# Reading a minibinder against a four helix bundle protein, one replacement at a time

The target is a four helix bundle protein from the Patescibacteria group; the sequence shown may be one domain of it.

Target sequence: MAQKFRFRNFKVYNDAIDFRSKIKELVRKYFPKEEQYILVDQIIRAVNSIILNIAEGSDRGTDKDFALFLNRAHTSLCEVVSCLDIALSDGYISQSIYDEYVIKSTNLSDQITAFRRKLLTSPQK

Starting binder sequence: MTAAEIEEIIRPIRQEIIDLSKRIHAEGGGDNPELNAALRRKFNAYKYYKRLLREARRREAAAQ

This is the structural model for those sequences.
Amino acid sequence: MAQKFRFRNFKVYNDAIDFRSKIKELVRKYFPKEEQYILVDQIIRAVNSIILNIAEGSDRGTDKDFALFLNRAHTSLCEVVSCLDIALSDGYISQSIYDEYVIKSTNLSDQITAFRRKLLTSPQK
Amino acid sequence: MTAAEIEEIIRPIRQEIIDLSKRIHAEGGGDNPELNAALRRKFNAYKYYKRLLREARRREAAAQ
């Protein structure tokens, strides 16, 4: 029972869930209505993809496959940062808010990278 | 390219993204691979020109 849906116990998974909540708050508070079908749609799809790739990768049969899914999660995180760059450039968010969210993104990036490296260097798989 | 010229390139791309996003949303959230691919290509072009626009605005602000 405790090992079903094992991704739920990963720090990186839970931090990604929290990050998604923060991104949703950011979007609701600062992104203008005209971005609904453009920037809002894209940043939400990207942050959802991070979470789903971590979860799906955890259920793959090998550490190598899991590492591939973590790489996809990281690519989606890069897309979130691209959307933040656009939001800053268009004046929707301040530099201070941008920096805060880049720090959060960097924290997730470090966790994904460390996890992937651990999977690829572990002798148990 | 000037910022104004780049803005004129972005305008139709932005509208196409809006139209594609609305179609995907109306069709239940993205089961159509052709629409998803088209949206991805247009959003990639949008991101590219937004970067160029940011650079152009910085150059023009520095020249003033």

Every structure and every binding effect described here is a computed prediction; nothing was measured.

## p.Ser21Asp + p.Arg40Asn + p.Arg57Tyr

Is the combination p.Ser21Asp + p.Arg40Asn + p.Arg57Tyr a gain-of-affinity change to the starting binder?

No, it is predicted to reduce affinity, and the starting design stays the incumbent. Ser21, on the binder's first helix, hydrogen-bonds to the backbone of the target's Tyr37 and rests against that residue. On the second helix, Arg40 forms a salt bridge with the target's Glu79, while Arg57 only grazes Ser89 and Asp90. The variant has no reliable predicted pose, so its new contacts can't be read. One possible factor is that neutral Asn40 cannot replace the salt bridge, but the three replacements arrive together and none can be blamed alone.

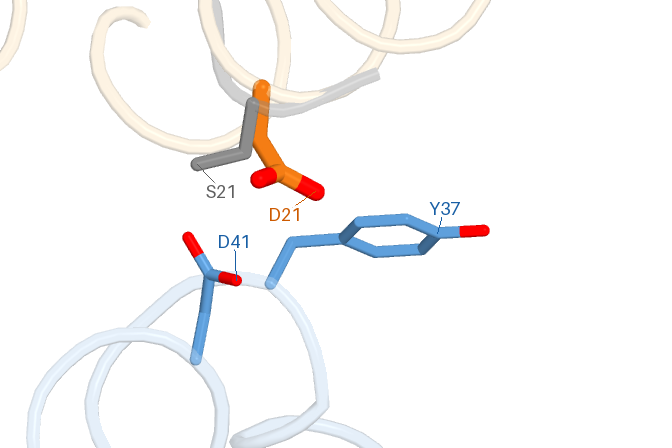
p.Ser21Asp laid onto the earlier design's pose, with the old side chain in gray, the new one in orange and the target's Tyr37 and Asp41 in blue. Dashes in these pictures mark polar contacts in a single prediction; the text follows the consensus of the predictions, so the two can differ.

## p.Lys22Arg + p.Tyr46Phe + p.Arg54Asn

Does the p.Lys22Arg + p.Tyr46Phe + p.Arg54Asn variant show enhanced affinity over the incumbent?

No, its predicted affinity is diminished, and the incumbent stands. Lys22, on helix 1, lies against the target's Tyr37. Tyr46 and Arg54, both on helix 2, cover Ile38 and Ser89 of the target. Again the model gives no dependable pose for the variant. Two of the changes are mild: arginine keeps lysine's positive charge, and phenylalanine keeps tyrosine's ring. Asn54 is shorter than arginine and uncharged, so it may cover Ser89 less well, though the trial cannot separate the three effects.

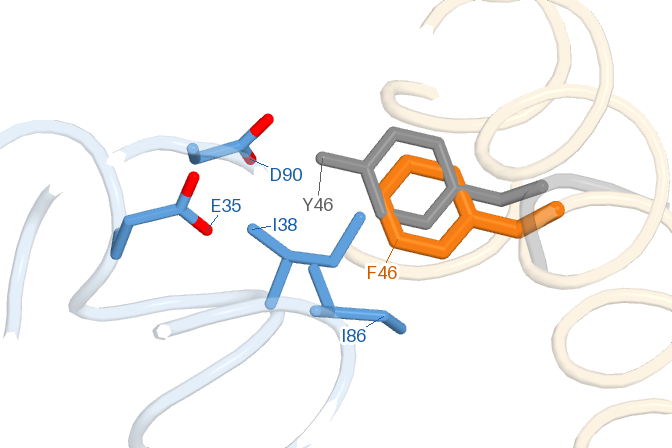
p.Tyr46Phe near the target's Glu35, Ile38, Ile86 and Asp90.

## p.Ile18Leu + p.Leu39Ser + p.Tyr46Lys + p.Arg54Asn

Say we engineer p.Ile18Leu + p.Leu39Ser + p.Tyr46Lys + p.Arg54Asn into the binder. Gain, loss, or no real change in binding?

Loss, according to the prediction, so nothing is carried forward. In the incumbent, Ile18 on helix 1 and Tyr46 on helix 2 both pack against the target's Ile38. Leu39, at the start of helix 2, makes only slight contact with Asp41 and Gln42, and Arg54 covers Ser89. The variant's pose is too uncertain to show what replaces these contacts. Lys46 puts a charged chain where an aromatic ring met a greasy isoleucine, which may well hurt, but it shares the result with three other changes.

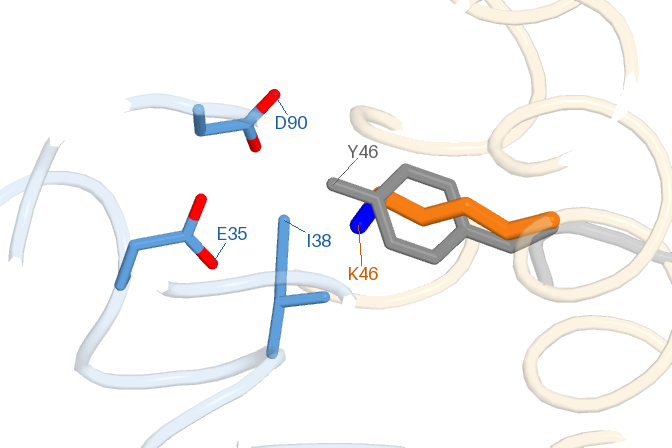
p.Tyr46Lys laid onto the earlier design's pose, near the target's Glu35, Ile38 and Asp90.

## p.Ile24Tyr

Does p.Ile24Tyr impair binding of this binder to the target?

No, it is predicted to improve binding, and Tyr24 is carried forward. Ile24 sits near the end of helix 1 and has no steady contact with the target. Tyr24 itself adds little, only a light touch on the target's Arg45. The larger change is next door: the binder's His25 now packs against Tyr37 and hydrogen-bonds to Asp41 of the target. The gain comes from this replacement alone, and it probably works mostly through its neighbor.

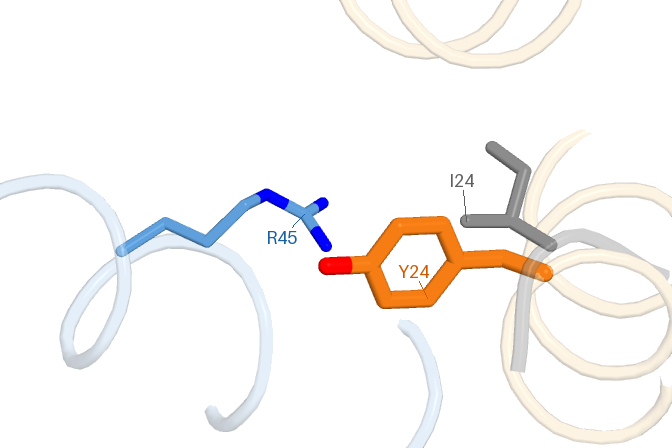
p.Ile24Tyr near the target's Arg45.

## p.Lys22Arg + p.His25Arg + p.Asn44Ser + p.Lys47Gln

Is this binder a worse binder after p.Lys22Arg + p.His25Arg + p.Asn44Ser + p.Lys47Gln than the incumbent is?

Yes, it is predicted to bind much worse, and the incumbent is kept. On helix 1, Lys22 packs on the target's Tyr37, and His25 contacts both Tyr37 and Asp41. On helix 2, Lys47 forms a salt bridge with the target's Glu79, while Asn44 has no steady contact. No trustworthy pose emerges for the variant. Gln47 is polar but uncharged, so it cannot keep the salt bridge; that is a plausible contributor, not a proven one.

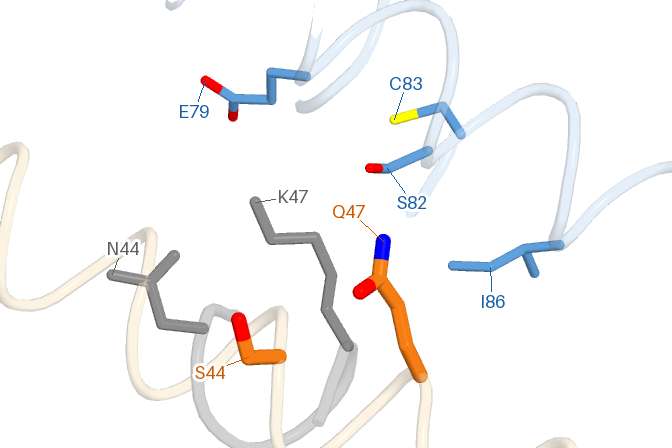
p.Lys47Gln and p.Asn44Ser near the target's Glu79, Ser82, Cys83 and Ile86.

## p.Ile18Val + p.Arg40Gln + p.Arg51Tyr

Is p.Ile18Val + p.Arg40Gln + p.Arg51Tyr a gain-of-affinity combination?

Yes, affinity is predicted to improve, and all three replacements are carried forward. Ile18 packs on the target's Ile38; the smaller Val18 packs on both Ile38 and Tyr37. On helix 2, Arg40 has no steady contact in the incumbent's pose, and Gln40 just brushes Glu79. Residue 51, also on helix 2, lacks a steady contact both before and after. Valine remains nonpolar, which suits Ile38, but the contacts do not show how the gain divides among the three.

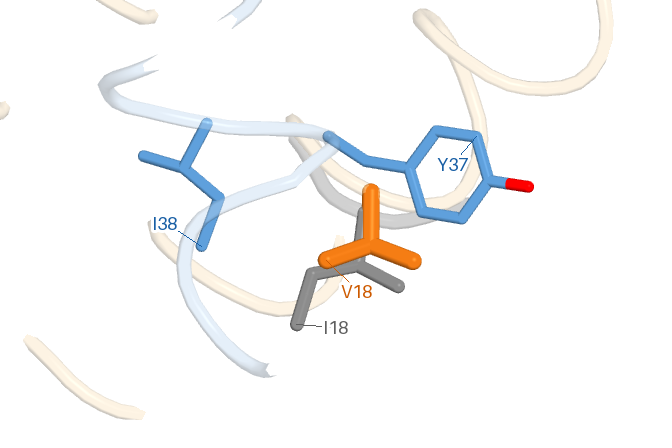
p.Ile18Val near the target's Tyr37 and Ile38.

## p.His25Tyr

Does the p.His25Tyr variant show enhanced affinity over the incumbent?

No, its predicted affinity is diminished, so His25 stays. What changes at the interface? By the listed contacts, nothing: histidine and tyrosine alike pack against the target's Tyr37 and Asp41 and hydrogen-bond to Asp41. Both side chains are aromatic and able to hydrogen-bond, so the similarity is unsurprising. The contacts don't explain the loss. A matching set of contacts is no guarantee of a matching prediction.

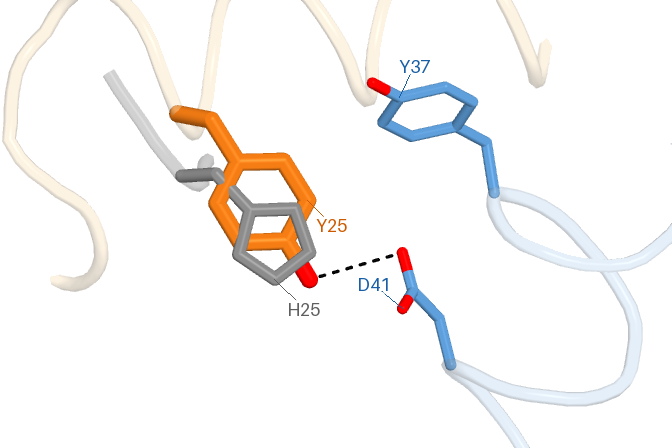
p.His25Tyr near the target's Tyr37 and Asp41.

## p.Lys50Phe

Say we engineer p.Lys50Phe into the binder. Gain, loss, or no real change in binding?

Gain, says the prediction, and Phe50 joins the incumbent. On helix 2, Lys50 packs on the target's Ile86 and forms a salt bridge with Asp90. Phe50 gives up that charge pairing and instead packs on Asp85, Ile86 and Ser89. Nearby, the binder's Tyr51 finds a role, with hydrogen bonds to the target's Ser82 and Asp85 and packing on Asp85. The binder's Phe43 does lose its packing on Ile38. The nonpolar ring probably suits Ile86 better than lysine's charged chain, enough to outweigh the lost salt bridge.

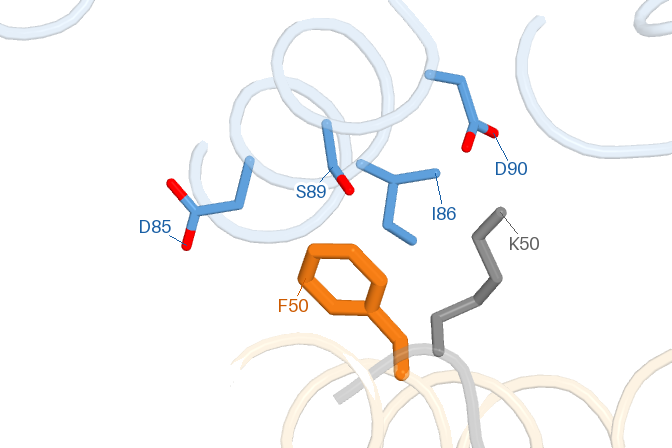
p.Lys50Phe near the target's Asp85, Ile86, Ser89 and Asp90.

## p.Arg57Asn

Does p.Arg57Asn impair binding of this binder to the target?

Yes, binding is predicted to be badly impaired, and Arg57 is retained. This residue lies toward the far end of helix 2, where it hydrogen-bonds to the target's Ser89. The variant yields no pose firm enough to read. Asparagine can also hydrogen-bond, but it is shorter and carries no charge, so it may fail to reach the same partner. As a lone replacement, this one does isolate the position.

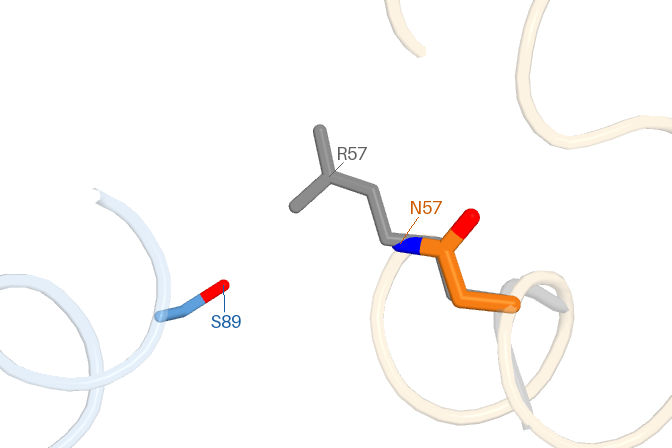
p.Arg57Asn laid onto the earlier design's pose, near the target's Ser89.

## p.Ser21Ala + p.Tyr24Ile + p.His25Glu + p.Tyr51Phe

Is this binder a worse binder after p.Ser21Ala + p.Tyr24Ile + p.His25Glu + p.Tyr51Phe than the incumbent is?

Yes, it is predicted to bind far worse, and none of the four is kept. On helix 1, Ala21 still packs on the target's Tyr37 but loses the hydrogen bond to its backbone. Ile24 grazes Arg45 just as Tyr24 did, and Glu25 hydrogen-bonds to Tyr37 but no longer contacts Asp41. On helix 2, Phe51 loses every steady contact with Ser82 and Asp85. Other binder residues slip too: Tyr46 leaves Ile86, Lys47 stops packing on Glu79, and Phe50 leaves Asp85. Phenylalanine has no hydroxyl to hydrogen-bond with, a likely part of the loss, though the shares remain unknown.

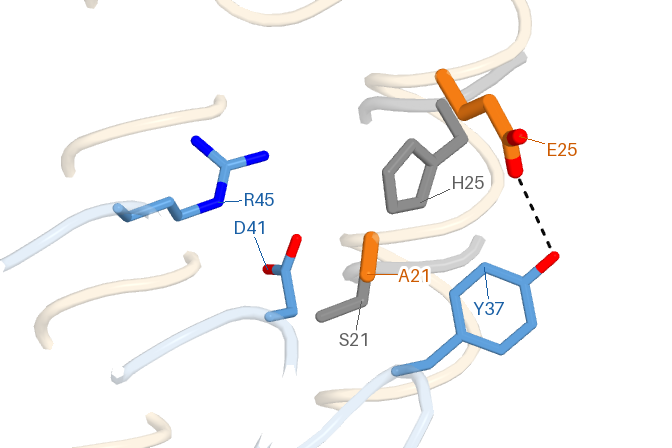
p.Ser21Ala and p.His25Glu near the target's Tyr37, Asp41 and Arg45.

## p.Tyr51Glu

Is p.Tyr51Glu a gain-of-affinity substitution?

No, it is predicted to reduce affinity sharply, and Tyr51 remains. The tyrosine's hydrogen bonds to the target's Ser82 and Asp85 vanish, as does its packing on Asp85, and Glu51 finds no steady partner. The binder's His25 also stops packing on Asp41, and its Phe50 on Asp85. A new salt bridge between the binder's Arg57 and the target's Asp90 does not make up the difference. Glutamate and Asp85 are both negatively charged, so repulsion probably contributes.

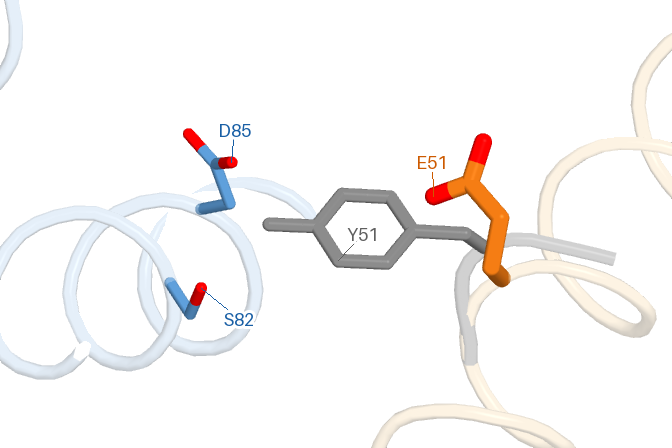
p.Tyr51Glu near the target's Ser82 and Asp85.

## p.Val18Ile + p.His25Glu + p.Phe50Met + p.Tyr51Phe

Does the p.Val18Ile + p.His25Glu + p.Phe50Met + p.Tyr51Phe variant show enhanced affinity over the incumbent?

No, its predicted affinity is greatly diminished, and the incumbent is unchanged. The replacements touch four working positions. Val18 packs on the target's Tyr37 and Ile38; His25 contacts Tyr37 and Asp41; Phe50 covers Asp85, Ile86 and Ser89; Tyr51 bonds to Ser82 and Asp85. With no confident structure for the variant, their fates are unknown. Glu25 would bring a negative charge toward the target's Asp41, a plausible handicap, but the other three changes may matter as much.

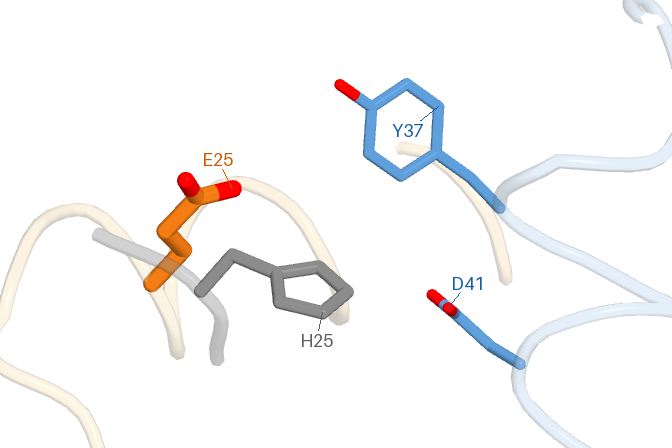
p.His25Glu laid onto the earlier design's pose, near the target's Tyr37 and Asp41.

## p.Phe50Tyr

Say we engineer p.Phe50Tyr into the binder. Gain, loss, or no real change in binding?

Loss, and a large one by prediction, so Phe50 stays. Locally, the change looks attractive: Tyr50 packs on the target's Ile86, Ser89 and Asp90 and adds a hydrogen bond to Asp90. The binder's Phe43 even regains its packing on Ile38. But Tyr51, beside the replacement, loses its hydrogen bonds to Ser82 and Asp85 and its packing on Asp85. The new contacts probably don't repay that loss. A replacement has to be judged with its neighbors.

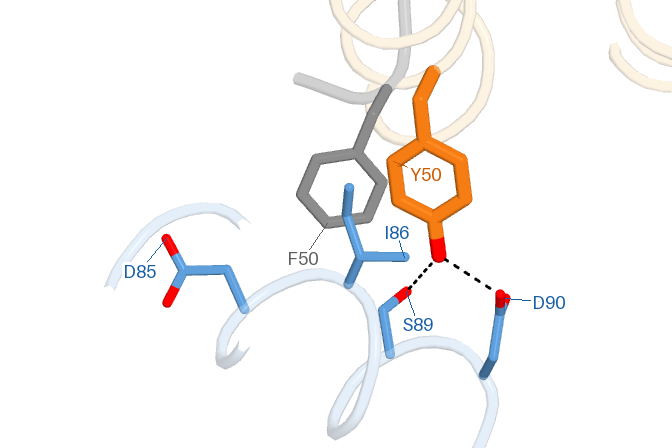
p.Phe50Tyr near the target's Asp85, Ile86, Ser89 and Asp90.

## p.His25Tyr + p.Asp31Gly + p.Asn32Asp + p.Leu39Phe

Does p.His25Tyr + p.Asp31Gly + p.Asn32Asp + p.Leu39Phe impair binding of this binder to the target?

No, it is predicted to improve binding, and all four replacements are carried forward. Tyr25 keeps the hydrogen bond to, and packing on, the target's Asp41 but leaves Tyr37. Residues 31 and 32, in the loop between the helices, have no steady contact before or after. On helix 2, Leu39 barely reaches Arg45, whereas Phe39 packs on Asp41, Gln42 and Arg45. Around them, the binder's Ser21 now hydrogen-bonds to Asp41, Tyr24 packs on Arg45, and Asn36 hydrogen-bonds to Arg45. Lys47 loses its packing on Glu79, and Arg57 its hydrogen bond to Ser89. Phenylalanine's larger surface may help, but the group shares the credit.

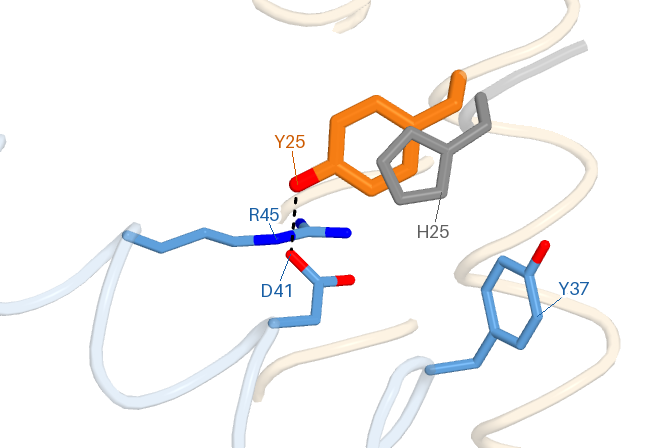
p.His25Tyr near the target's Tyr37, Asp41 and Arg45.

## p.Phe39Val + p.Phe43His + p.Lys47Leu + p.Phe50Arg

Is this binder a worse binder after p.Phe39Val + p.Phe43His + p.Lys47Leu + p.Phe50Arg than the incumbent is?

Yes, it is predicted to bind worse, and the incumbent holds. All four positions are on helix 2. Val39 only skims the target's Asp41 and Arg45. His43 keeps Ile38 and Gln42 and gains hydrogen bonds, one to Asp41 and one from its backbone to Gln42, but loses Leu39, Cys83 and Ile86. Leu47 packs on Gln42, Glu79 and Ser82 without the salt bridge to Glu79. Arg50 pairs with Asp90 and keeps Ile86, but leaves Asp85 and Ser89. Elsewhere, Tyr25 gains Tyr37, while Ser21, Tyr24 and Gln40 lose contacts with Asp41, Arg45 and Gln42. Less aromatic surface is a likely factor, not an isolated one.

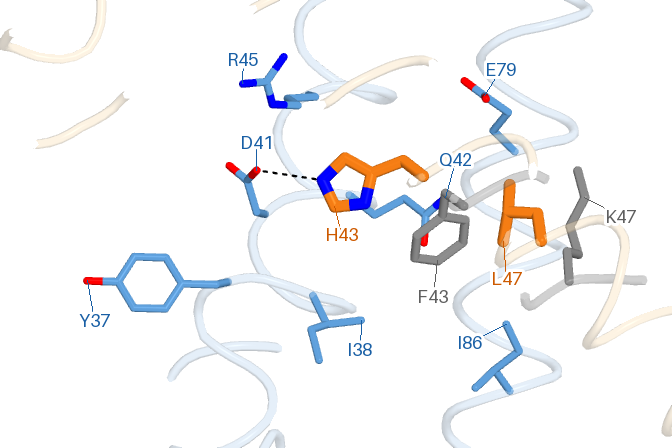
p.Phe43His and p.Lys47Leu near the target's Tyr37, Ile38, Asp41, Gln42, Arg45, Glu79 and Ile86.

## p.Phe39Ser + p.Phe43Met + p.Tyr51Thr + p.Arg57Lys

Is p.Phe39Ser + p.Phe43Met + p.Tyr51Thr + p.Arg57Lys a gain-of-affinity combination?

No, it is predicted to reduce affinity severely, and nothing is carried forward. These positions, too, lie on helix 2. Ser39 and Thr51 have no steady contacts, where Phe39 held Asp41, Gln42 and Arg45 and Tyr51 held Asp85. Met43 keeps Ile38 and Gln42 but drops Leu39, Cys83 and Ile86. Lys57 loses even Arg57's faint touch on Ser89 and Asp90. Tyr25 gains packing on Tyr37, yet Ser21 loses Asp41, Tyr24 loses Arg45 and Lys47 loses Ser82. Small polar side chains probably cannot fill in for the lost rings.

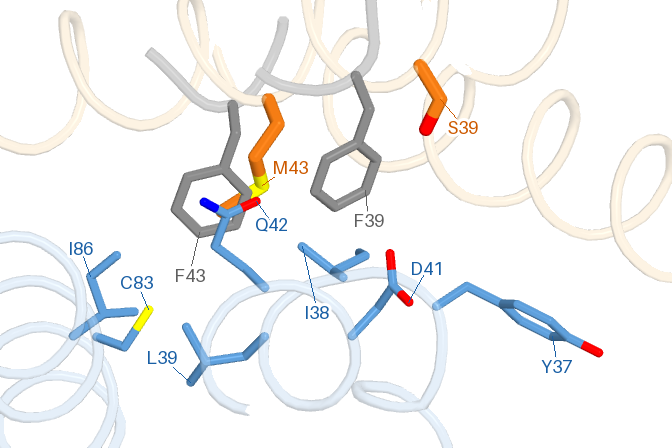
p.Phe43Met and p.Phe39Ser near the target's Tyr37, Ile38, Leu39, Asp41, Gln42, Cys83 and Ile86.

## p.Arg14Val

Does the p.Arg14Val variant show enhanced affinity over the incumbent?

No, its predicted affinity is strongly diminished, and Arg14 stays. On helix 1, this arginine forms a salt bridge with the target's Glu35 and packs on Ile38. The variant has no reliable pose. Valine could still offer a nonpolar surface, but it has no charge to pair with Glu35, which is the likeliest reason for the loss.

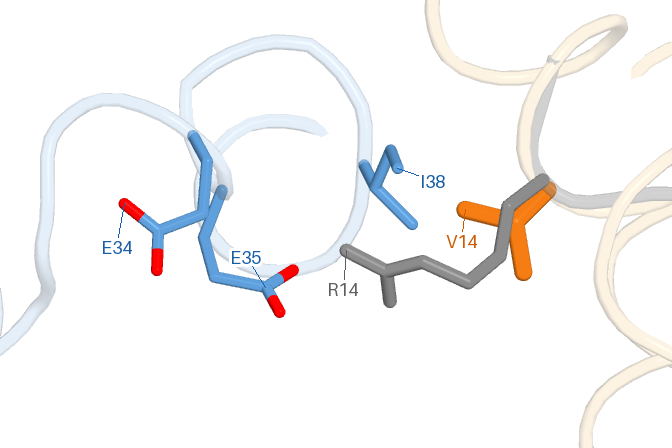
p.Arg14Val laid onto the earlier design's pose, near the target's Glu34, Glu35 and Ile38.

## The design that remains

The overall best is the incumbent carrying p.Ile18Val, p.Ile24Tyr, p.His25Tyr, p.Asp31Gly, p.Asn32Asp, p.Leu39Phe, p.Arg40Gln, p.Lys50Phe and p.Arg51Tyr. It is predicted to bind far better than the starting design.

Final binder sequence: MTAAEIEEIIRPIRQEIVDLSKRYYAEGGGGDPELNAAFQRKFNAYKYYFYLLREARRREAAAQ

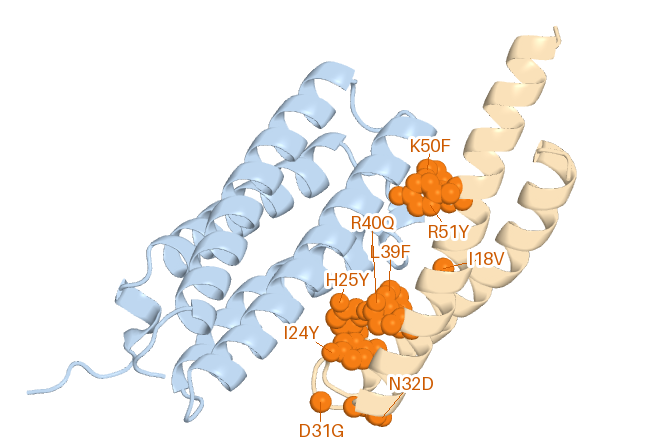
The whole final complex, with the target in pale blue, the binder in pale orange and the side chains that differ from the start as orange spheres.

## What this target wants from a binder

The predictions favor a nonpolar and aromatic core edged with well-placed charge. Around the target's Ile38 and Ile86, that means Ile17, Val18, Phe43, Tyr46 and Phe50. Position 50 is the best tested: phenylalanine beats both lysine and tyrosine in single replacements, partly, it seems, because it leaves Tyr51 free to engage Asp85.

Tyr51 itself is worth protecting. Glutamate there is costly on its own, and phenylalanine and threonine appear only in losing groups. At the Asp41 and Arg45 end, Tyr24 helps alone, while Phe39 and Tyr25 arrive in a winning group. Tyr25 loses when tried alone in an earlier background, so its value seems to depend on its surroundings. Ser21 adds a polar contact with Asp41.

Positive charge suits the acidic edges: Arg14 faces Glu35, and Lys47 faces Glu79. Removing Arg14 is clearly harmful in the model; the evidence for Lys47 comes only from mixed groups. Arg57 also resists replacement by asparagine, although its contacts in the final pose are faint.

What should a designer avoid? Chiefly, negative charge facing Asp85, and probably also near Asp41, where glutamate at position 25 appears only in losing groups. Small or polar stand-ins for the aromatic residues at 39 and 43 also look unpromising, though never tested singly. Finally, a new hydrogen bond is no bargain if it unsettles the residue next door.